# Changing a minibinder against a viral superoxide dismutase

The target is superoxide dismutase from Organic Lake phycodnavirus 1.

Target sequence: MSSAIAVFGEKRIKGVVRFTEKNDGKIRINVKLFGLKKNGEHGFHIHEYGDMSDKCESMCLHFNPYNKKHGCPGKKQRHVGDLGNIITDENGNANYEFEDDVIKLHGKNNIIGRGLIIHRDRDDCGEGDNEQSKITGNAGKRIACAVIGYAKPE

Starting binder: MDYYYRPFDQFTPSQRERVIKRGLEDYRKHGFDAEERRYFRRVARELAEEGKPLAAEFYELLARQ

Co-folded model of the target and the binder:
């Protein structure tokens, strides 16, 4: 089974996101993040490139190999990289896992080598009143980013 | 959607409360048809069998909306 990891640690926002291929082909996404907004939500997206040459900006746009509009898991319109929101507790931490059936660790939907970005604001999942909703979900500033790499076996 | 609600049993009480409130507001605004309600009931049964009672309860709540 393949697995991947993104490690956040450059500033106040720290932690690890692990991606593990399950037997049914879905990807388990385990989130252990710290230093986020207390009692908050943060847009959570895989961006096209794991390129940190200009911090988070060089990661460019959401990973979107099928040229769809922005959304969230479970929406008909969704970028492959659209992973919805991180839900934080009263301490600004997120420690849970969920699954996705769109991202993969191989093939056209392969996320390895791409960028993972945590945004300042809540992703409106394409349901907002403006054009930006269909592009970024109005998730706002990129407050932390990491490269998604192969994870060593545990 | 599934990714918000399936982790329910992993959330703290405050996380669950916020997710419940947002989920109910979203679904009440749009309503549910019979197919959606049947889906919610099916997922609730699956979650209960998986040992995820809080997520199961939430899907049952959605089915009654």
């Amino acid at each position: 089974m393949s697995s991947a990891i993104a490690v956040f640690g450059e500033k106040r926002i720290k932690g690890v996101v692990r991606f593990t291929e399950k037997n049914d082909g879905k990807i388990r996404i385990n989130v252990k993040l710290f230093g986020l907004k207390k009692n908050g939500e943060h847009g959570f997206h895989i961006h096209e490139y794991g390129d940190m040459s200009d911090k988070c900006e060089s990661m460019c746009l959401h990973f979107n190999p099928y040229n769809k509009k922005h959304g969230c898991p479970g929406k008909k319109q969704r970028h492959v990289g659209d992973l919805g929101n991180i839900i934080t507790d009263e301490n600004g931490n997120a420690n849970y896992e969920f699954e996705d059936d769109v991202i993969k660790l191989h093939g056209k939907n392969n996320i390895i080598g791409r960028g993972l970005i945590i945004h300042r604001d809540r992703d409106d999942c394409g349901e907002g009143d403006n054009e930006q909703s269909k592009i970024t979900g109005n998730a706002g500033k990129r407050i932390a980013c990491a490269v998604i790499g192969y994870a060593k076996p545990e | 959607m599934d990714y918000y609600y399936r982790p329910f049993d992993q959330f703290t009480p405050s996380q669950r409360e916020r997710v419940i409130k947002r989920g109910l507001e979203d679904y009440r605004k749009h309503g549910f048809d019979a197919e959606e309600r049947r889906y919610f009931r099916r997922v609730a049964r699956e979650l209960a069998e998986e040992g995820k009672p809080l997520a199961a309860e939430f899907y049952e709540l959605l089915a009654r909306q």

All structures here are predicted, and every shift in binding is a computational model's judgment of those structures, not a measurement.

## Step 1: Y4M and R18K

What do Y4M, in the binder's opening loop, and R18K, in helix 2, do together? They are expected to help, and this design becomes the running best.

R18 hydrogen-bonds to the backbone of target N39, G40 and T88. The shorter K18 keeps only the N39 bond but lies against N39, G40 and E41. Position 4 only grazes the target either way, while binder Y3 gains a hydrogen bond to the backbone of target N85. Neither change can be credited alone.

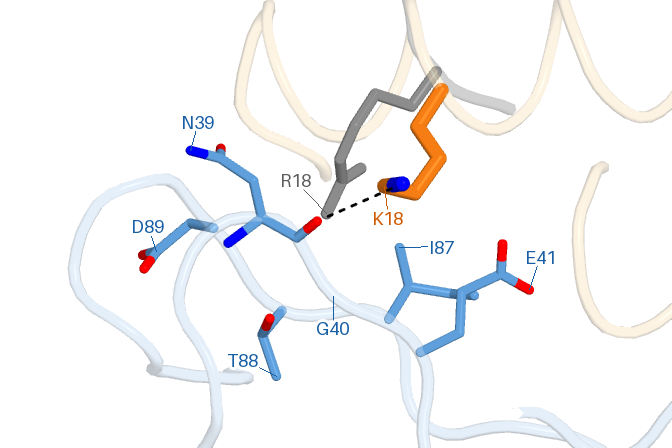
R18K near target N39, G40, E41 and T88, with the old side chain gray, the new one orange and target residues blue. Here and below, any dashes link polar atoms that lie close in one sampled model; only those that persist from model to model count as bonds in the text.

## Step 2: M1S, F11V and K18R

How does the binder fare with M1S, F11V and a return to arginine through K18R? The trio is expected to hurt badly and is dropped.

No reliable pose emerges. In the running best, loop residue F11 rests on target I87 and Y96, a hydrophobic patch that valine may be too small to cover. M1 only brushes target P73, and the starting binder already accommodates R18.

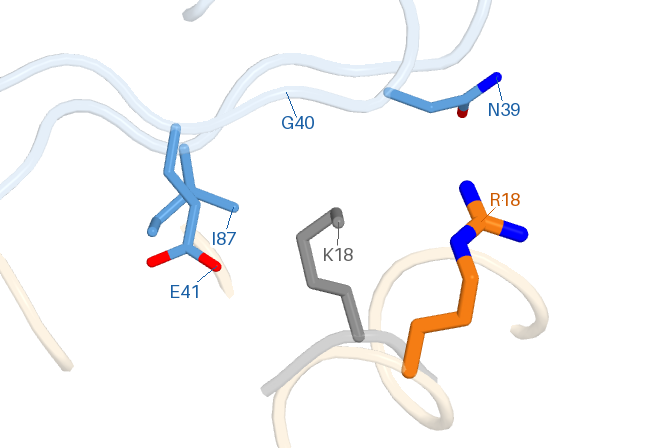
K18R beside target N39, G40, E41 and I87.

## Step 3: Q10T and F11Y

What if Q10T in helix 1 comes with F11Y next door? Predicted binding suffers greatly, so the running best stays.

Binder Q10 leans on target Y96 and hydrogen-bonds to the backbone of E97. Threonine is shorter but still polar, and tyrosine keeps the aromatic ring of F11. The variant cannot be placed with confidence, and the old contacts do not explain why.

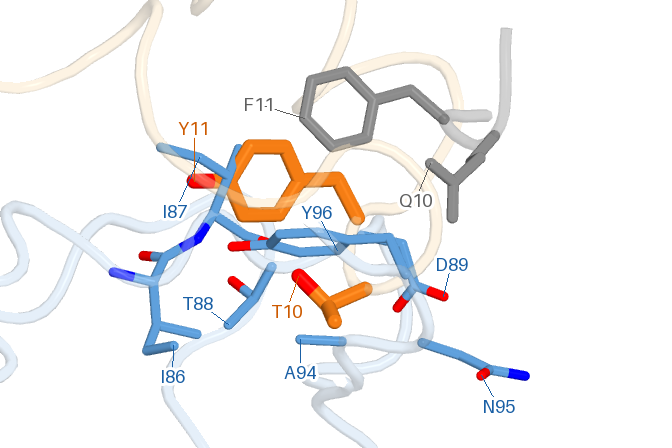
Q10T and F11Y near target I87, N95 and Y96.

## Step 4: M1L and Q10T

And if Q10T is paired with M1L at the binder's tip? This is also expected to hurt a great deal, and neither is kept.

Leucine preserves the hydrophobic character of M1, which hardly meets the target. Q10T is shared with step 3, but with two changes and no trustworthy pose, the cause remains open.

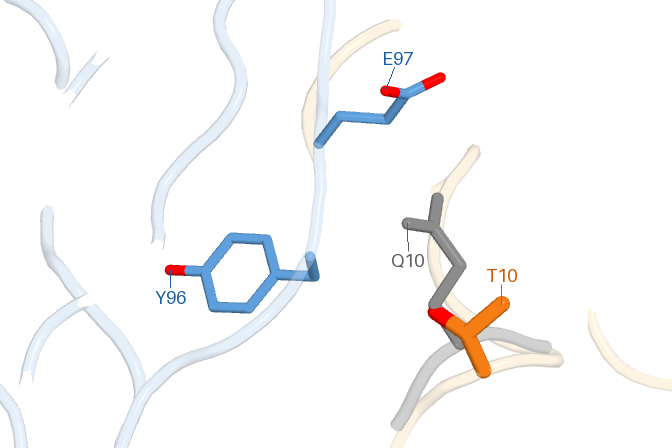
Q10T next to target Y96 and E97.

## Step 5: Y3T, F11V and K18V

What comes of three smaller, branched side chains, Y3T, F11V and K18V? A large loss of binding is predicted, and all are discarded.

Binder Y3, in the opening loop, sits against target P73, G84 and F98 and hydrogen-bonds to N85. Giving up its ring along with that of F11 may remove too much hydrophobic contact at once, though there is no dependable pose to check.

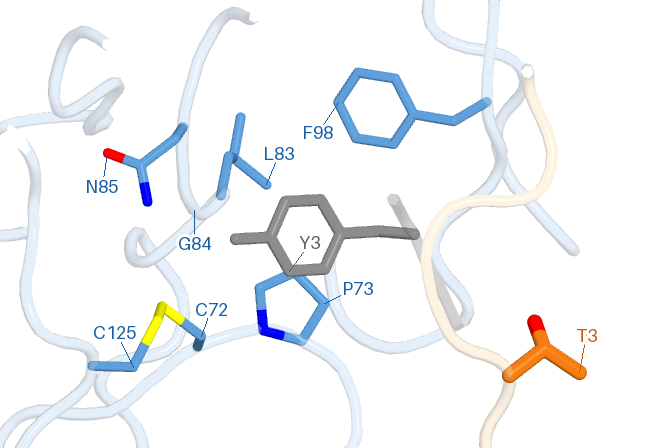
Y3T among target P73, G84, N85 and F98.

## Step 6: Q10D and F11L

How do Q10D and F11L compare with the running best? They are expected to hurt severely and go no further.

The binder's placement becomes uncertain. Aspartate would bring negative charge near target E97, while leucine would replace the flat ring on I87 and Y96 with a branched chain. Either could contribute.

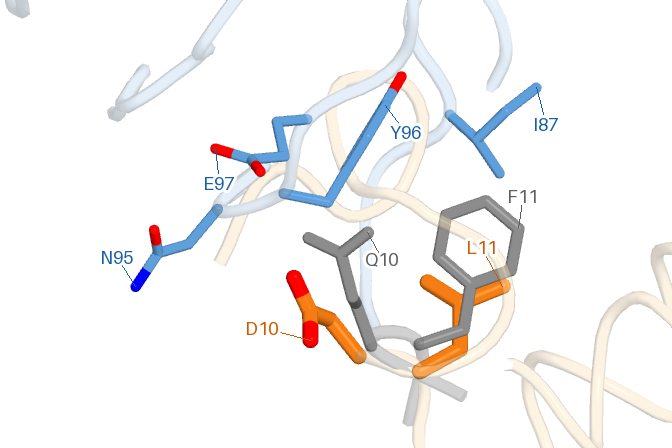
Q10D and F11L near target I87, Y96 and E97.

## Step 7: Y3E and F11G

What happens with the loop changes Y3E and F11G? The model expects them to do major harm, leaving the running best in place.

No convincing complex forms. Glycine leaves no side chain to cover target I87 and Y96, and glutamate puts a charge where a ring met target P73 and F98. Both plausibly weaken hydrophobic packing.

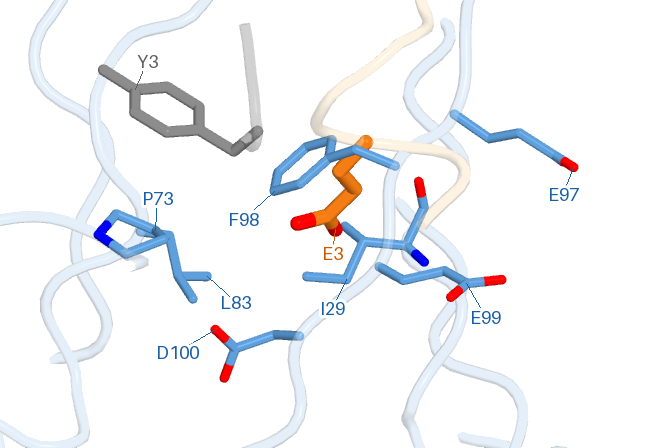
Y3E near target P73, F98, E99 and D100.

## Step 8: Q10R, K18R and V19Y

What about three larger side chains, Q10R, K18R and V19Y? Together they are expected to hurt heavily, and they are set aside.

Binder V19, in helix 2, nestles against target I87, which F11 also touches. Tyrosine might crowd that spot, but without a reliable pose its effect cannot be separated from that of the arginines.

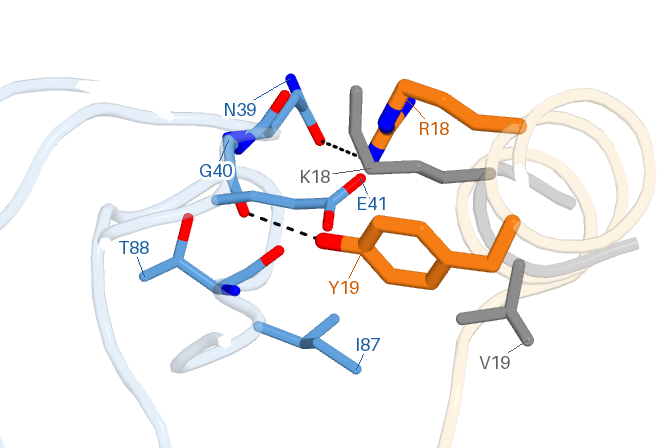
K18R and V19Y near target N39, G40, E41 and I87.

## Step 9: F11M and T12I

How do F11M and T12I, in the loop before helix 2, turn out? Predicted binding falls sharply, so both are dropped.

The pose is again unresolved. Flexible methionine may cover target I87 and Y96 less well than a ring. Binder T12 only skims target D89 and E90, acidic neighbors that offer isoleucine little.

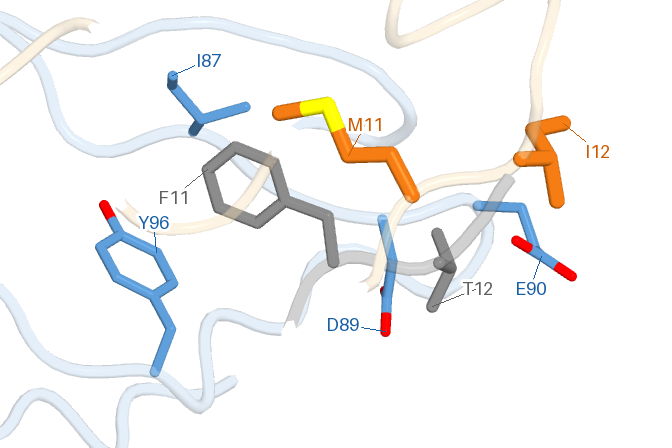
F11M and T12I beside target I87, D89, E90 and Y96.

## Step 10: Y3I and Q10E

What follows from Y3I with Q10E? This pair is expected to hurt considerably, and the running best is unchanged.

Isoleucine cannot make a side-chain hydrogen bond to target N85, and glutamate adds negative charge beside target E97. These are only candidate causes, since no firm pose is found.

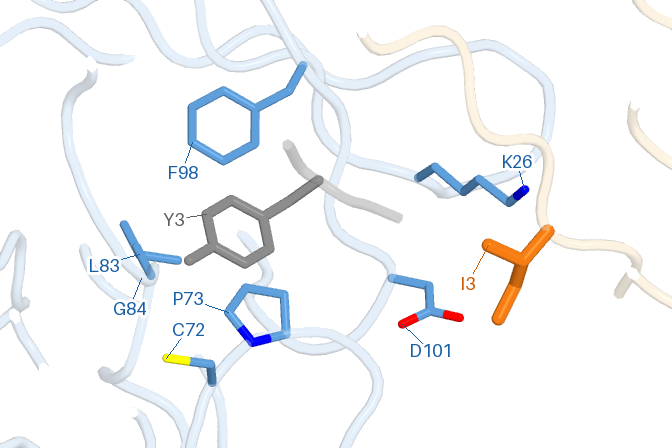
Y3I near target C72, P73, G84 and F98.

## Step 11: Y3V and K18Q

Where do Y3V and K18Q leave the binder? They are expected to make little difference and are not carried forward.

Of the target contacts Y3 makes, V3 keeps only P73. Q18 still lies on target N39 and G40, moving its hydrogen bond to the G40 backbone. Binder S14 swaps its hydrogen bond from target E90 to N39. So neither a ring at 3 nor a charge at 18 appears essential, which argues against blaming earlier losses on Y3 alone.

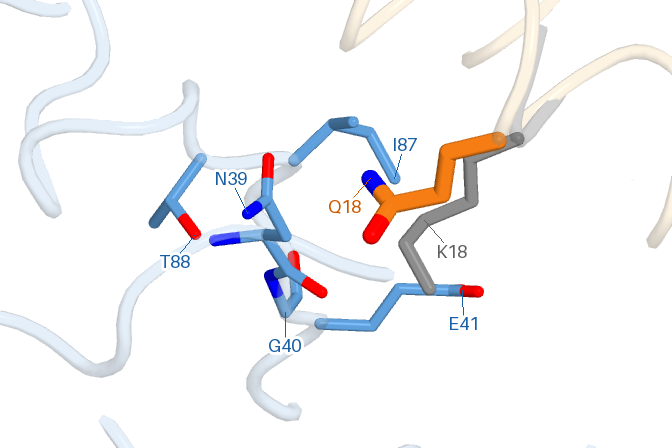
K18Q beside target N39, G40 and E41.

## Step 12: P7A and R22V

What is the effect of P7A in helix 1 and R22V in helix 2? They are expected to hurt, and the running best stands.

Binder R22 forms a salt bridge with target E41, despite lying close to the positive R122. Valine loses the bridge and scarcely reaches E41. A7 also gives up proline's contact with target Y96. Binder M4 settles onto target I87, apparently too little compensation.

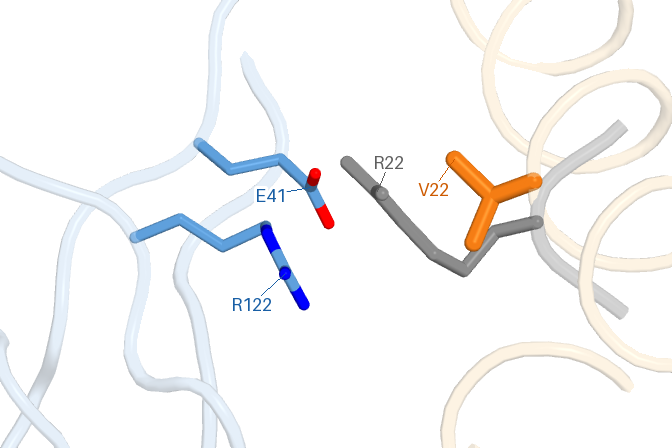
R22V near target E41 and R122.

## Step 13: M1L, Y3F and P7K

What do M1L, Y3F and P7K do in combination? A steep drop in binding is predicted, and none is retained.

Phenylalanine keeps the ring at 3 without its hydroxyl, and lysine replaces the compact proline on target Y96 with a long, charged chain. No credible pose results, and the old contacts single out no cause.

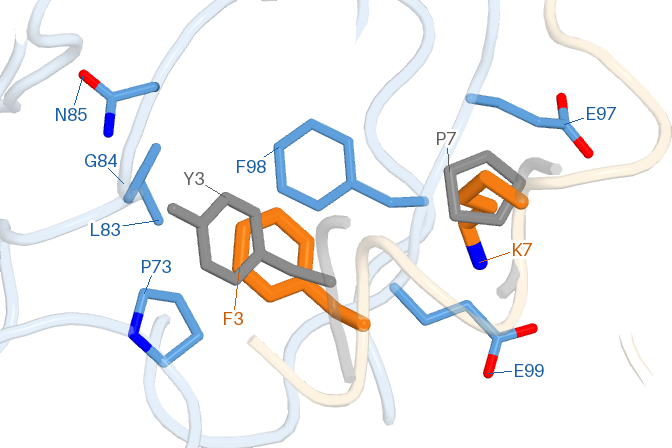
Y3F and P7K near target P73, N85, E97 and F98.

## Step 14: P7G, F11Y and K18V

How does the binder respond to P7G, F11Y and K18V? These are expected to help, and all three enter the running best.

The pose shifts. Y11 keeps a ring on target I87 and Y96. V18 loses the hydrogen bond to target N39 but keeps the packing there and adds hydrophobic contact with I87. G7 only grazes the target.

Binder Y3 leaves target P73 and G84 and loses its bond to the N85 backbone. Meanwhile binder D2 meets target G74, Y5 meets I87, and R6 hydrogen-bonds to the E99 backbone. Glycine's flexibility may permit this rearrangement, though no change is isolated. F11Y and K18V both appeared in losing combinations, so context evidently matters.

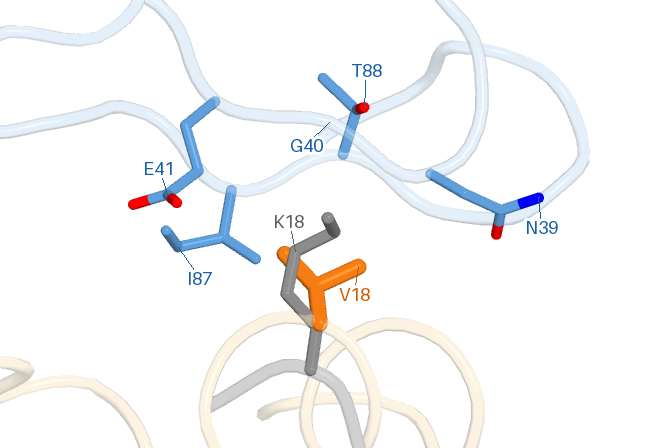
K18V beside target N39, G40, E41 and I87.

## Step 15: R6N and Q10T

What do the helix 1 changes R6N and Q10T bring? The model expects them to help, making this the new running best.

N6 gives up arginine's salt bridge with target D100 and its contact with P73, but escapes the nearby positive charge of target R78. It keeps the hydrogen bond to the E99 backbone. T10 retains the bond to the backbone of target E97 and adds packing on Y96. Binder D2 gains a salt bridge with target K26, although it also nears the acidic E99.

Short polar side chains seem to suit this stretch of target strand in the shifted pose, even though Q10T was part of two earlier losses.

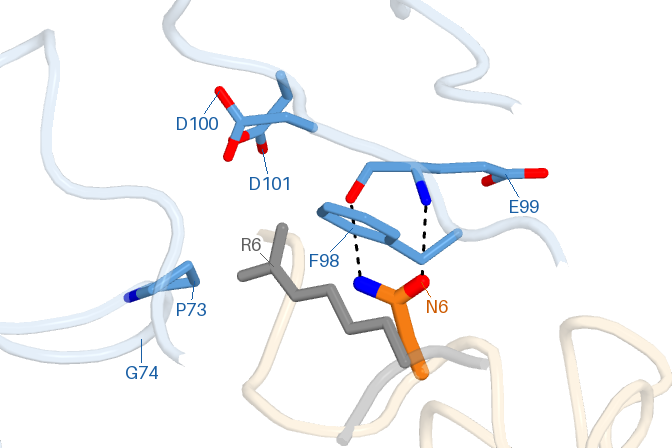
R6N near target P73, E99 and D100.

## Step 16: D2E, Y11M and K52R

What happens with three loop changes, D2E, Y11M and K52R? They are expected to hurt greatly and are not adopted.

Binder D2 forms a salt bridge with target K26 and hydrogen bonds with G74 and D101, while binder K52 pairs with target E99. Their replacements keep the charges but alter the reach, and M11 removes the ring from target I87 and Y96. With no secure pose, any of these may matter.

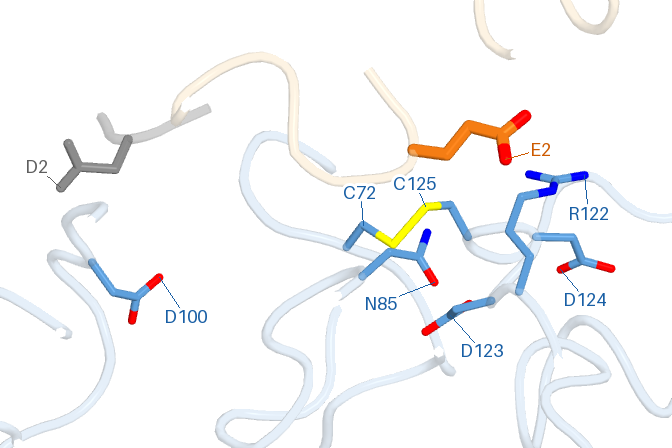
D2E with target C72, N85, D100 and R122.

## Step 17: M4Y and Y5A

What results from M4Y and Y5A in the opening loop? Predicted binding is far weaker, so the running best holds.

Binder M4 now tucks against target C72, P73, G84 and C125, and Y5 touches I87 while hydrogen-bonding to E41. In the variant the pose moves, neither position keeps a steady contact, and binder D2 loses target K26. Tyrosine may fit methionine's niche poorly, and alanine lacks both the ring and the hydroxyl of Y5.

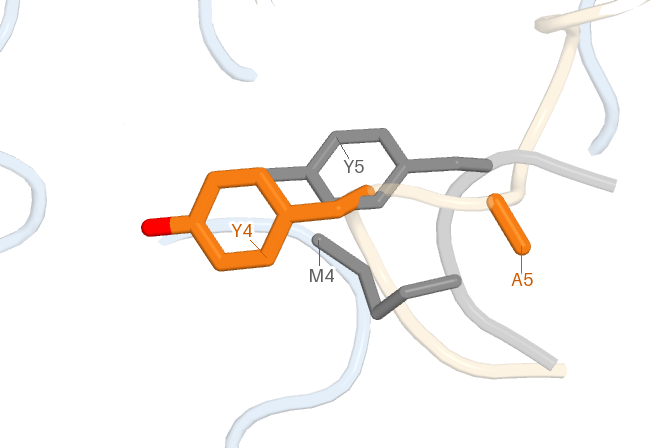
A close-up of the binder changes M4Y and Y5A.

## Step 18: M1L and E17K

How do M1L and the helix 2 charge reversal E17K fare? They are expected to hurt badly, and neither is kept.

Binder M1 rests on target G74, and E17 has no steady target contact. These contacts do little to explain why the pose becomes unreliable. Every variant that changes M1 fares poorly, but always alongside other changes.

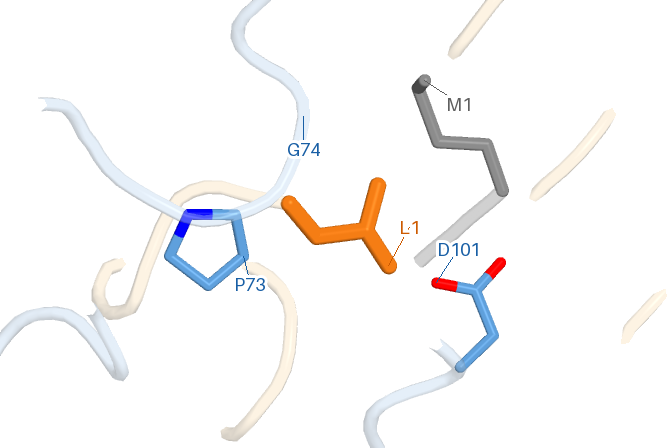
M1L near target P73, G74 and D101.

## What this target wants from a binder

The best design overall comes from step 15: MDYMYNGFDTYTPSQREVVIKRGLEDYRKHGFDAEERRYFRRVARELAEEGKPLAAEFYELLARQ

It carries Y4M, R6N, P7G, Q10T, F11Y and R18V. It is predicted to bind far better than the starting binder, with a confidently modelled interface.

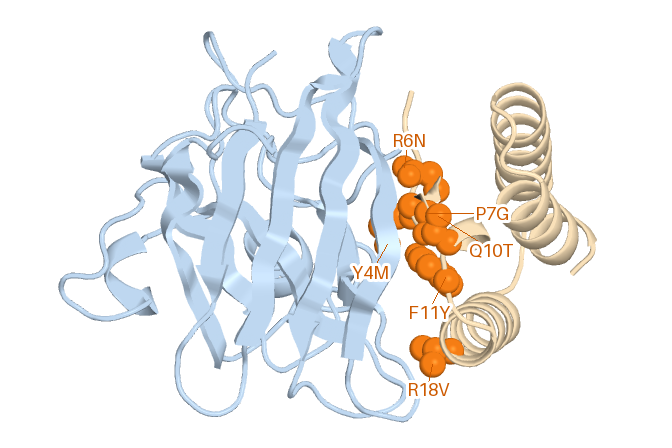
The final complex, with the target pale blue, the binder pale orange and side chains that differ from the start as orange spheres.

The predictions favor hydrophobic cover for target I87 and Y96. An aromatic ring at binder position 11 spans both, and Y5, Q15, V18 and V19 also gather around I87. Nearby, methionine at binder position 4 fits against target C72, P73, G84 and C125.

Around that center, they favor polar groups that meet the target's backbone: binder N6 at E99, T10 at E97 and Q15 at I87, with glycine at 7 in this pose. Complementary charges complete the interface, pairing binder D2 and E50 with target K26, binder R22 with target E41, and binder K52 with target E99.

The predictions disfavor combinations that remove the ring at binder position 11, make position 10 acidic, add bulk at 19, shorten R22, or replace M1 or the M4 and Y5 pair. Every step makes several changes at once, so these preferences are inferences, and a change that accompanies a loss in one setting can belong to a gain in another.